An exposed β-strand edge poses a double chemical problem: its backbone needs hydrogen-bond partners in the proper register, while the greasy side chains beside it need a cover that fits their shape. The target here, a DUF736 domain-containing protein from Alphaproteobacteria, presents such an edge, with an acidic loop at one end. A 94-residue minibinder meets it with a strand and a helix.

Target sequence: MKQQPRNKRPSHAVYVVEGEGESAYWTKVGAAWEHDDGDGFNIALTAVPLTGRLVVRKPKAEREGGR

Starting binder sequence: DPNMEEMNLNLNLKIIEKRGNTVVVRARLYRKGEKKPLITAIIEVEVGPGNRAEIRRVEHKVEDPGLSEALARTLLAYMMEIARAAVELEAAAQ

Backbone model:
């Protein structure tokens, strides 16, 4: 099994979202790294919430247009 | 108050098959630093219109006899949702 270096920047972050719409509360619970050959992901999670929903998205720097 | 358990976990997702609009993902969940998984699952995900992904079938095995049934269900649900989201992201990036 191939492993990706954990010191490289993750491709995505994992959040738990509670609530809906503009009042939703987002908590980061992990990060995801794509495999070098594109056949999957390695994900690190630091918490397991018992409620809410999970969202995987690009890191903040990428979402805000580069800088 | 949200109930949250602090656990340091690694989840390995690997696409093991693509059949038309179906992506089959093998998911293995580990405690950080451990070689034996807690849960292994095979998750069949279908990509439909708009690159939306839906889980069609899940087969799983709880490998760690120390997991409670409730915790195992919660962890499996997260493995499934992360796998579904990963497939959606891959489809959108094509």

All structures, and all verdicts on whether a swap helps, harms or spares binding, are computed rather than measured. In the starting design, the binder's first strand and the loop before it pair with the target backbone between D39 and L50. The binder's helix lies over target F41, I43, L45, V48, L54 and V56. Every swap is made in the binder, and each mutant is built on and compared with the best design so far.

Binder E6, in the first strand, only grazes target T46 and A47. What does E6H do?

Prediction: The swap is expected to enhance affinity, and it is carried forward. Histidine touches the same residues just as lightly, and binder M7 loses its contact with target V48, so the contacts do not explain the gain. Removing a negative charge may contribute.

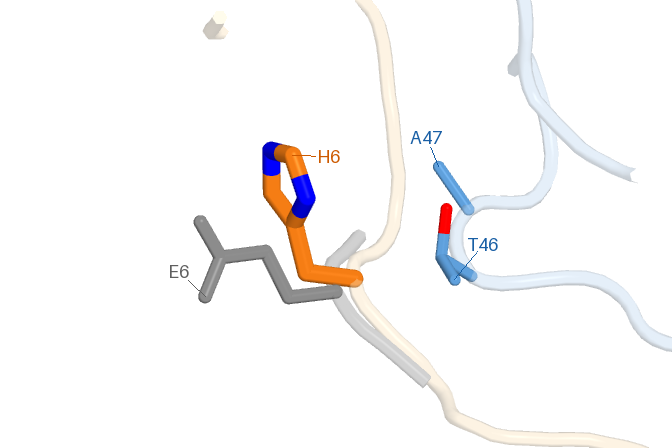
E6H beside target T46 and A47, with the old side chain in gray, the new one in orange and target residues in blue. Throughout, dashed lines are the polar contacts of just the one model drawn; only those that persist from model to model count as bonds in the text.

Farther along that strand, binder K14 rests against D39 in the target's acidic loop. How does K14T fare?

Prediction: Modelled binding is about the same, so K14 stays. The shorter, neutral threonine only brushes target H35, D39 and G40. Lysine's reach and charge apparently add little in this design.

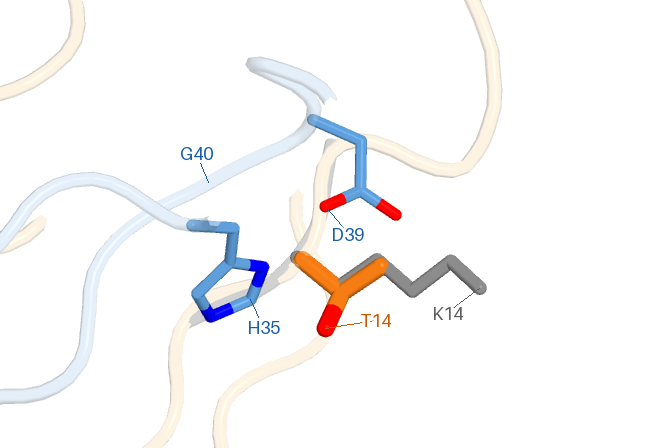
K14T with target H35, D39 and G40.

Binder H6 makes only glancing contact with target T46 and A47. What follows from the swap H6F?

Prediction: This mutant is predicted to bind more weakly, and H6 is retained. Phenylalanine does settle against target A47, but added contact need not be an advantage. Since histidine outranks both glutamate and phenylalanine, the position may suit a polar side chain without a negative charge.

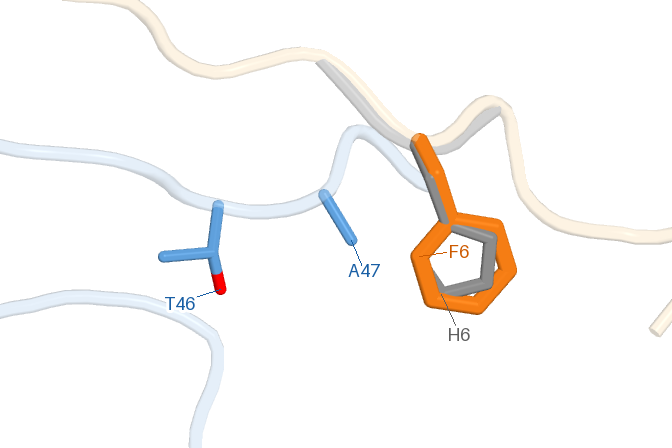
H6F with target T46 and A47.

In the loop before the first strand, binder N3 forms a backbone hydrogen bond with target L50. Does N3Y change anything?

Prediction: Affinity is expected to hold steady, and the swap is not adopted. Tyrosine keeps the same bond, probably because a link between backbones depends little on the side chain.

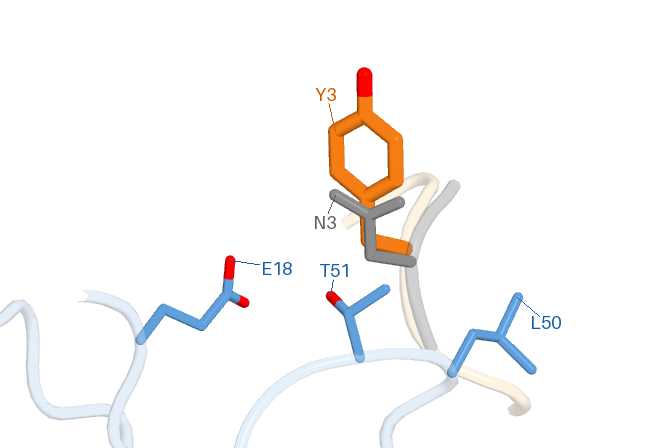
N3Y with target E18, L50 and T51.

Binder I82 reaches from the helix to the hydrophobic target residues I43, L45 and L54. What is the effect of I82L?

Prediction: I82L is predicted to strengthen binding and joins E6H in the best design so far. Leucine touches target I43 and L54 but no longer L45. Elsewhere, binder K14 trades its contact with target D39 for a salt bridge to D37, binder E81 hydrogen-bonds to the backbone of target L54, and binder L89 meets target F41. Binder M4 and L13 lose their packing against target P49 and I43, respectively. Leucine is the same size as isoleucine but branches farther from the backbone, which generally suits a helix and may let this one seat better.

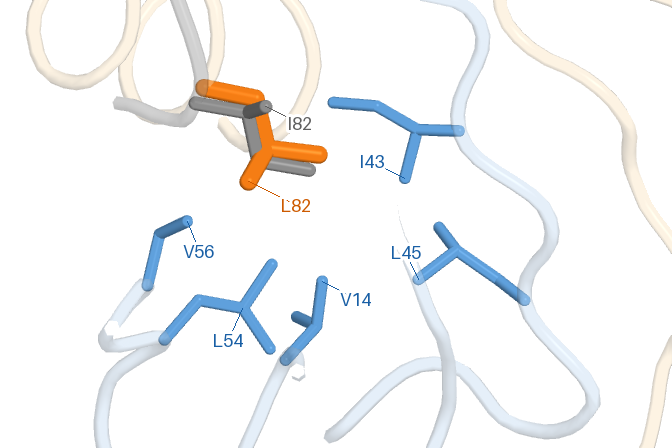
I82L with target V14, I43, L45, L54 and V56.

On the binder's second strand, Y30 leans against M1 at the start of the target chain. How does Y30W compare?

Prediction: By the model, this mutant is about as likely to bind, so Y30 remains. Tryptophan finds no lasting contact with the target, and the bond from binder E81 to the backbone of target L54 disappears. Neither that bond nor the contact with the chain end seems essential.

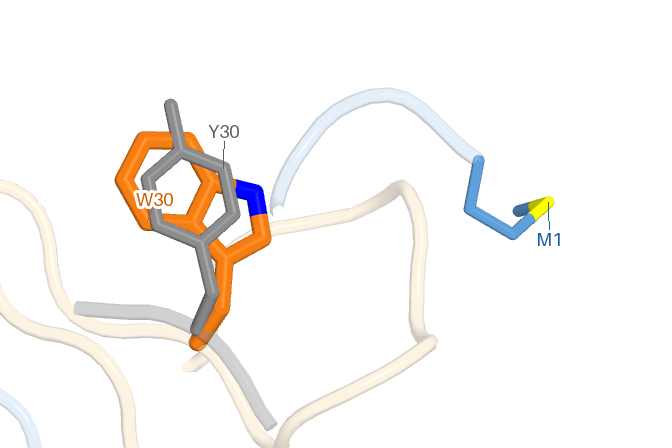
Y30W with target M1.

Binder L13, in the first strand, is hydrogen-bonded backbone to backbone with target F41. What happens with L13Y?

Prediction: The swap is expected to reduce affinity and is dropped. Tyrosine preserves the bond and adds contact with target I43. However, binder K14 loses its salt bridge to target D37, although binder E90 also escapes the like charge of target D39. The bulky, polar-tipped ring may shift how the binder sits against the acidic loop.

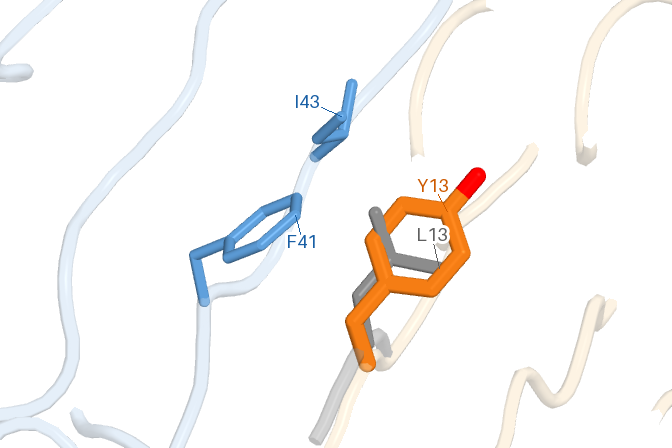
L13Y with target F41 and I43.

Near the start of the first strand, binder E5 pairs its backbone with that of target V48. What does E5V bring?

Prediction: The mutant is predicted to bind more tightly, making E5V/E6H/I82L the best design so far. Valine keeps the backbone bond and nestles against target L50, while binder Y78 loses touch with target V48. A β-branched, nonpolar residue favors strand geometry and is probably a better neighbor for leucine than a charged glutamate is.

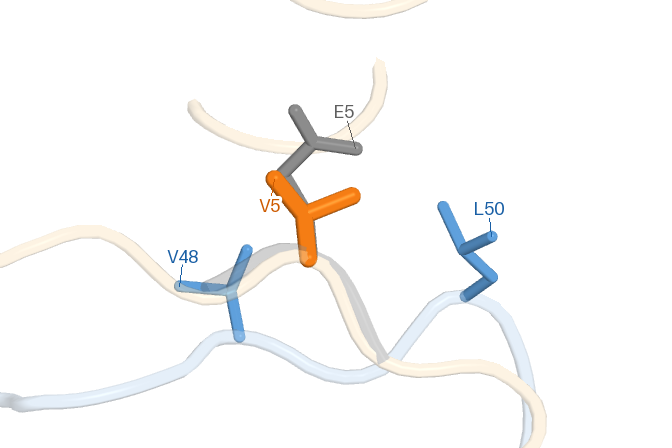
E5V with target V48 and L50.

The methyl group of binder A86, on the helix, lies against target F41. How does binding respond to A86W?

Prediction: A86W is predicted to weaken binding, so alanine stays. Tryptophan spreads across target D39, G40 and F41, and binder L13 and Y78 gain contact with target F41 and V48, respectively. Meanwhile, target D39 loses its contact with binder I15 and its salt bridge with binder K18, and binder Y78 loses a hydrogen bond to the backbone of target G52. The large ring seems to make room for itself at its neighbors' expense.

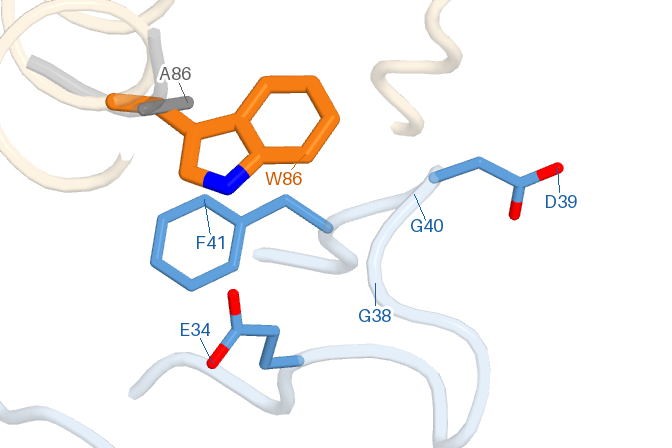
A86W with target E34, G38, D39, G40 and F41.

Binder L82 sits within the helix, touching target I43 and L54. What is the result of L82P?

Prediction: This mutant is far less likely to bind, by the model, and L82 is kept. Proline reaches target L54 but not I43. Binder K14 replaces K18 in the salt bridge to target D39, and binder Y78 regains target V48 but loses its bond to the backbone of target P49. Proline lacks the amide hydrogen that a helix relies on, so it probably distorts the helix while covering less of the hydrophobic patch.

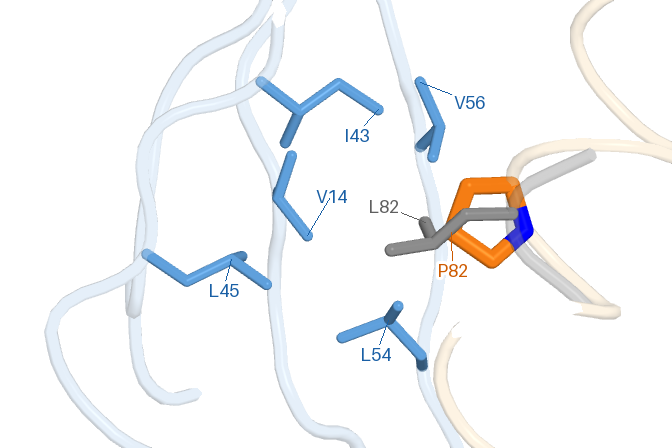
L82P with target V14, I43, L45, L54 and V56.

Binder N8, in the first strand, lightly brushes target L45 and T46. What does N8D do there?

Prediction: The swap is predicted to leave binding essentially unchanged and is set aside. Aspartate makes the same faint contacts, which suggests that its charge can remain in water.

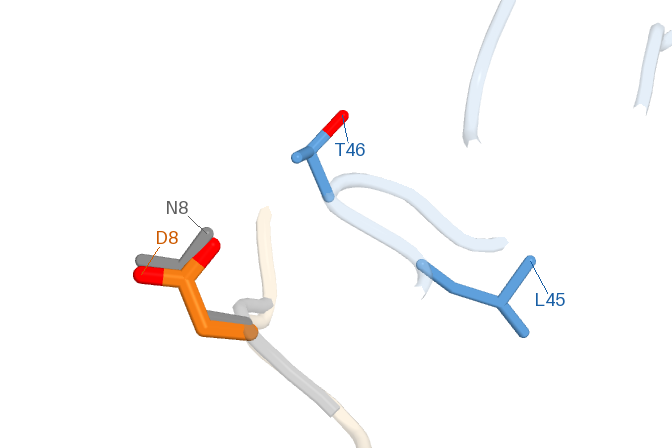
N8D with target L45 and T46.

Starting again from binder N8, at the fringe of target L45 and T46, how does N8H fare?

Prediction: No clear shift in affinity is expected, and N8 remains. Histidine lies against target T46, while binder Y78 loses its bond to the backbone of target G52. With asparagine, aspartate and histidine ranking alike, this position appears tolerant of different polar residues.

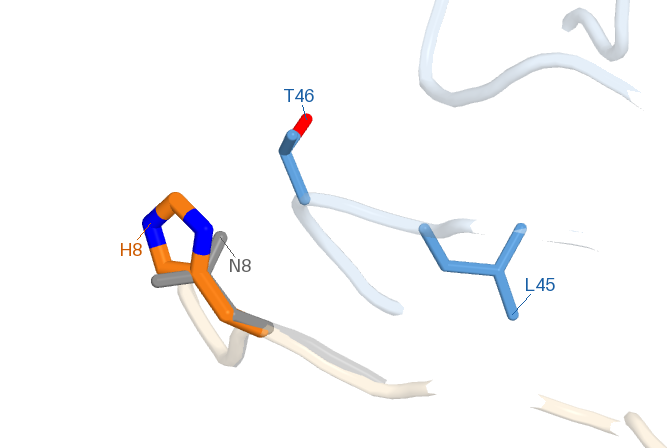
N8H with target L45 and T46.

Binder L13 holds target F41 through a backbone hydrogen bond. What comes of L13I?

Prediction: The mutant is predicted to bind about as tightly, so L13 stays. Isoleucine maintains that bond, though the one from binder Y78 to target G52 is lost. Taken with the tyrosine result, this suggests that a medium aliphatic side chain fits here, whichever way it branches.

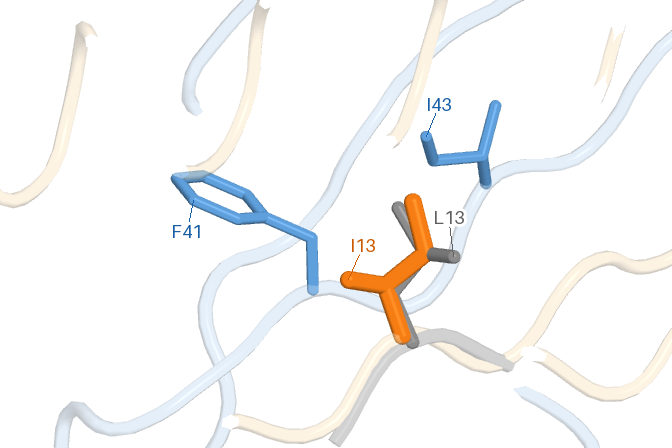
L13I with target F41 and I43.

In a binder loop, K35 just reaches target M1. Does the charge reversal K35E matter?

Prediction: Computed binding is little changed, and the swap is not kept. Glutamate has no persistent target contact, and binder Y78 again loses its bond to target G52. The position is probably too peripheral for its charge to count.

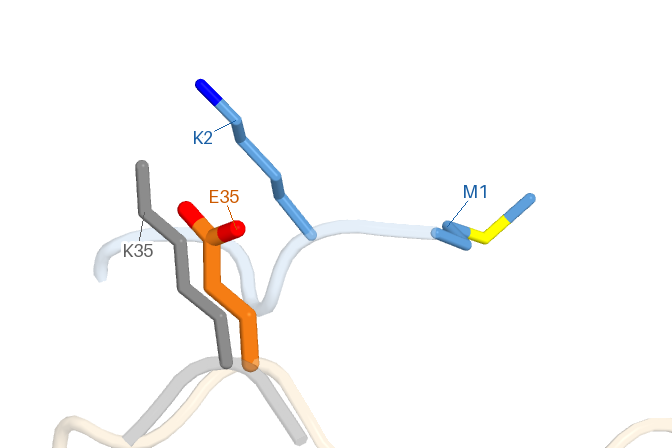
K35E with target M1 and K2.

On the helix, binder Y78 lies against target P49 and L54 and hydrogen-bonds to the backbone of target P49 and G52. What is the effect of Y78T?

Prediction: Y78T is expected to enhance affinity and is added to the best design so far. Threonine gives up those hydrogen bonds and tucks against target V48 and L54. Binder L82 now reaches target L45, and binder N3 gains a hydrogen bond to target E18. The smaller residue may let the helix fit the hydrophobic surface more closely, outweighing the bonds lost.

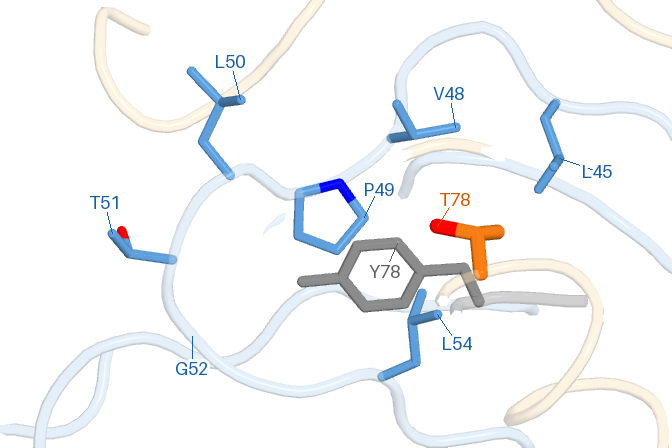
Y78T with target L45, V48, P49, L50, T51, G52 and L54.

Binder A85, also on the helix, touches target V56. How does A85L compare?

Prediction: The model finds this mutant neither more nor less likely to bind, so A85 is retained. Leucine contacts target L54 as well as V56, and binder N3 comes to rest against target E18. There seems to be room for the larger side chain, but no evident reward for filling it.

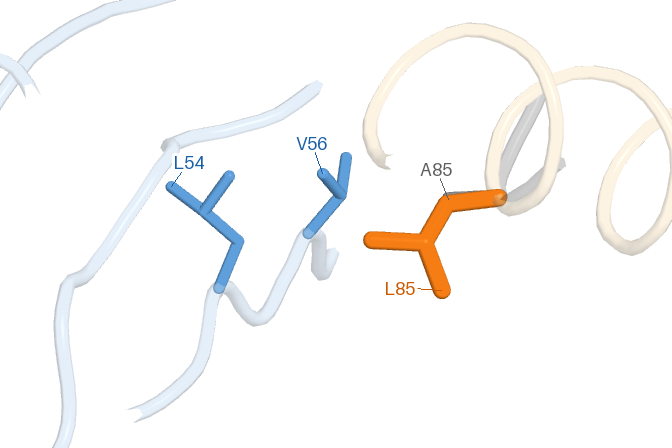
A85L with target L54 and V56.

The best design overall is E5V/E6H/Y78T/I82L, which is predicted to bind far more tightly than the starting design.

Final binder sequence: DPNMVHMNLNLNLKIIEKRGNTVVVRARLYRKGEKKPLITAIIEVEVGPGNRAEIRRVEHKVEDPGLSEALARTLLATMMELARAAVELEAAAQ

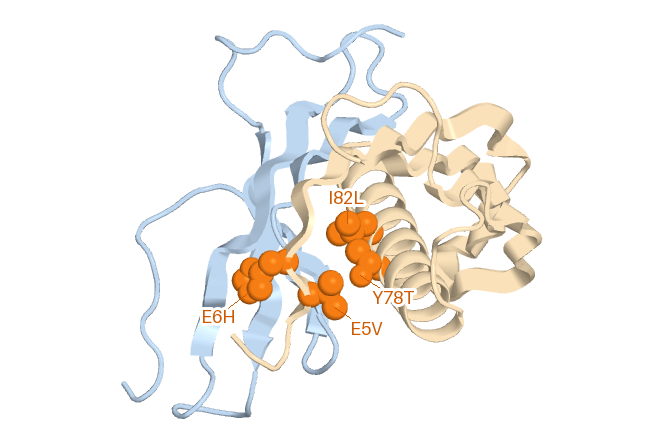
The final complex, with the target in pale blue, the binder in pale orange and the side chains that differ from the start as orange spheres.

For this target, the predictions favor a binder that extends the sheet and covers the adjoining hydrophobic surface. Binder positions 3, 5, 7, 9, 11, 13 and 15 supply backbone hydrogen bonds along the target edge from T51 to D39. Within that stretch, the preferred side chains are a nonpolar valine at 5 beside target L50, histidine over glutamate or phenylalanine at 6, and leucine or isoleucine at 13. Binder M4 and L11 add hydrophobic contact, and binder K18 pairs with target D39, though none of these was varied. Binder positions 3, 8, 14, 30 and 35 tolerate the swaps tried.

On the binder's helix, the predictions favor fit over bulk: a compact threonine at 78 against target V48 and L54, leucine at 82 over target I43, L45 and L54, and a small alanine at 86 against target F41. Either alanine or leucine serves at 85. They disfavor large aromatic rings at binder positions 6, 13, 78 and 86, even where these add contacts or hydrogen bonds, and above all a proline at 82, where the helix crosses the hydrophobic patch.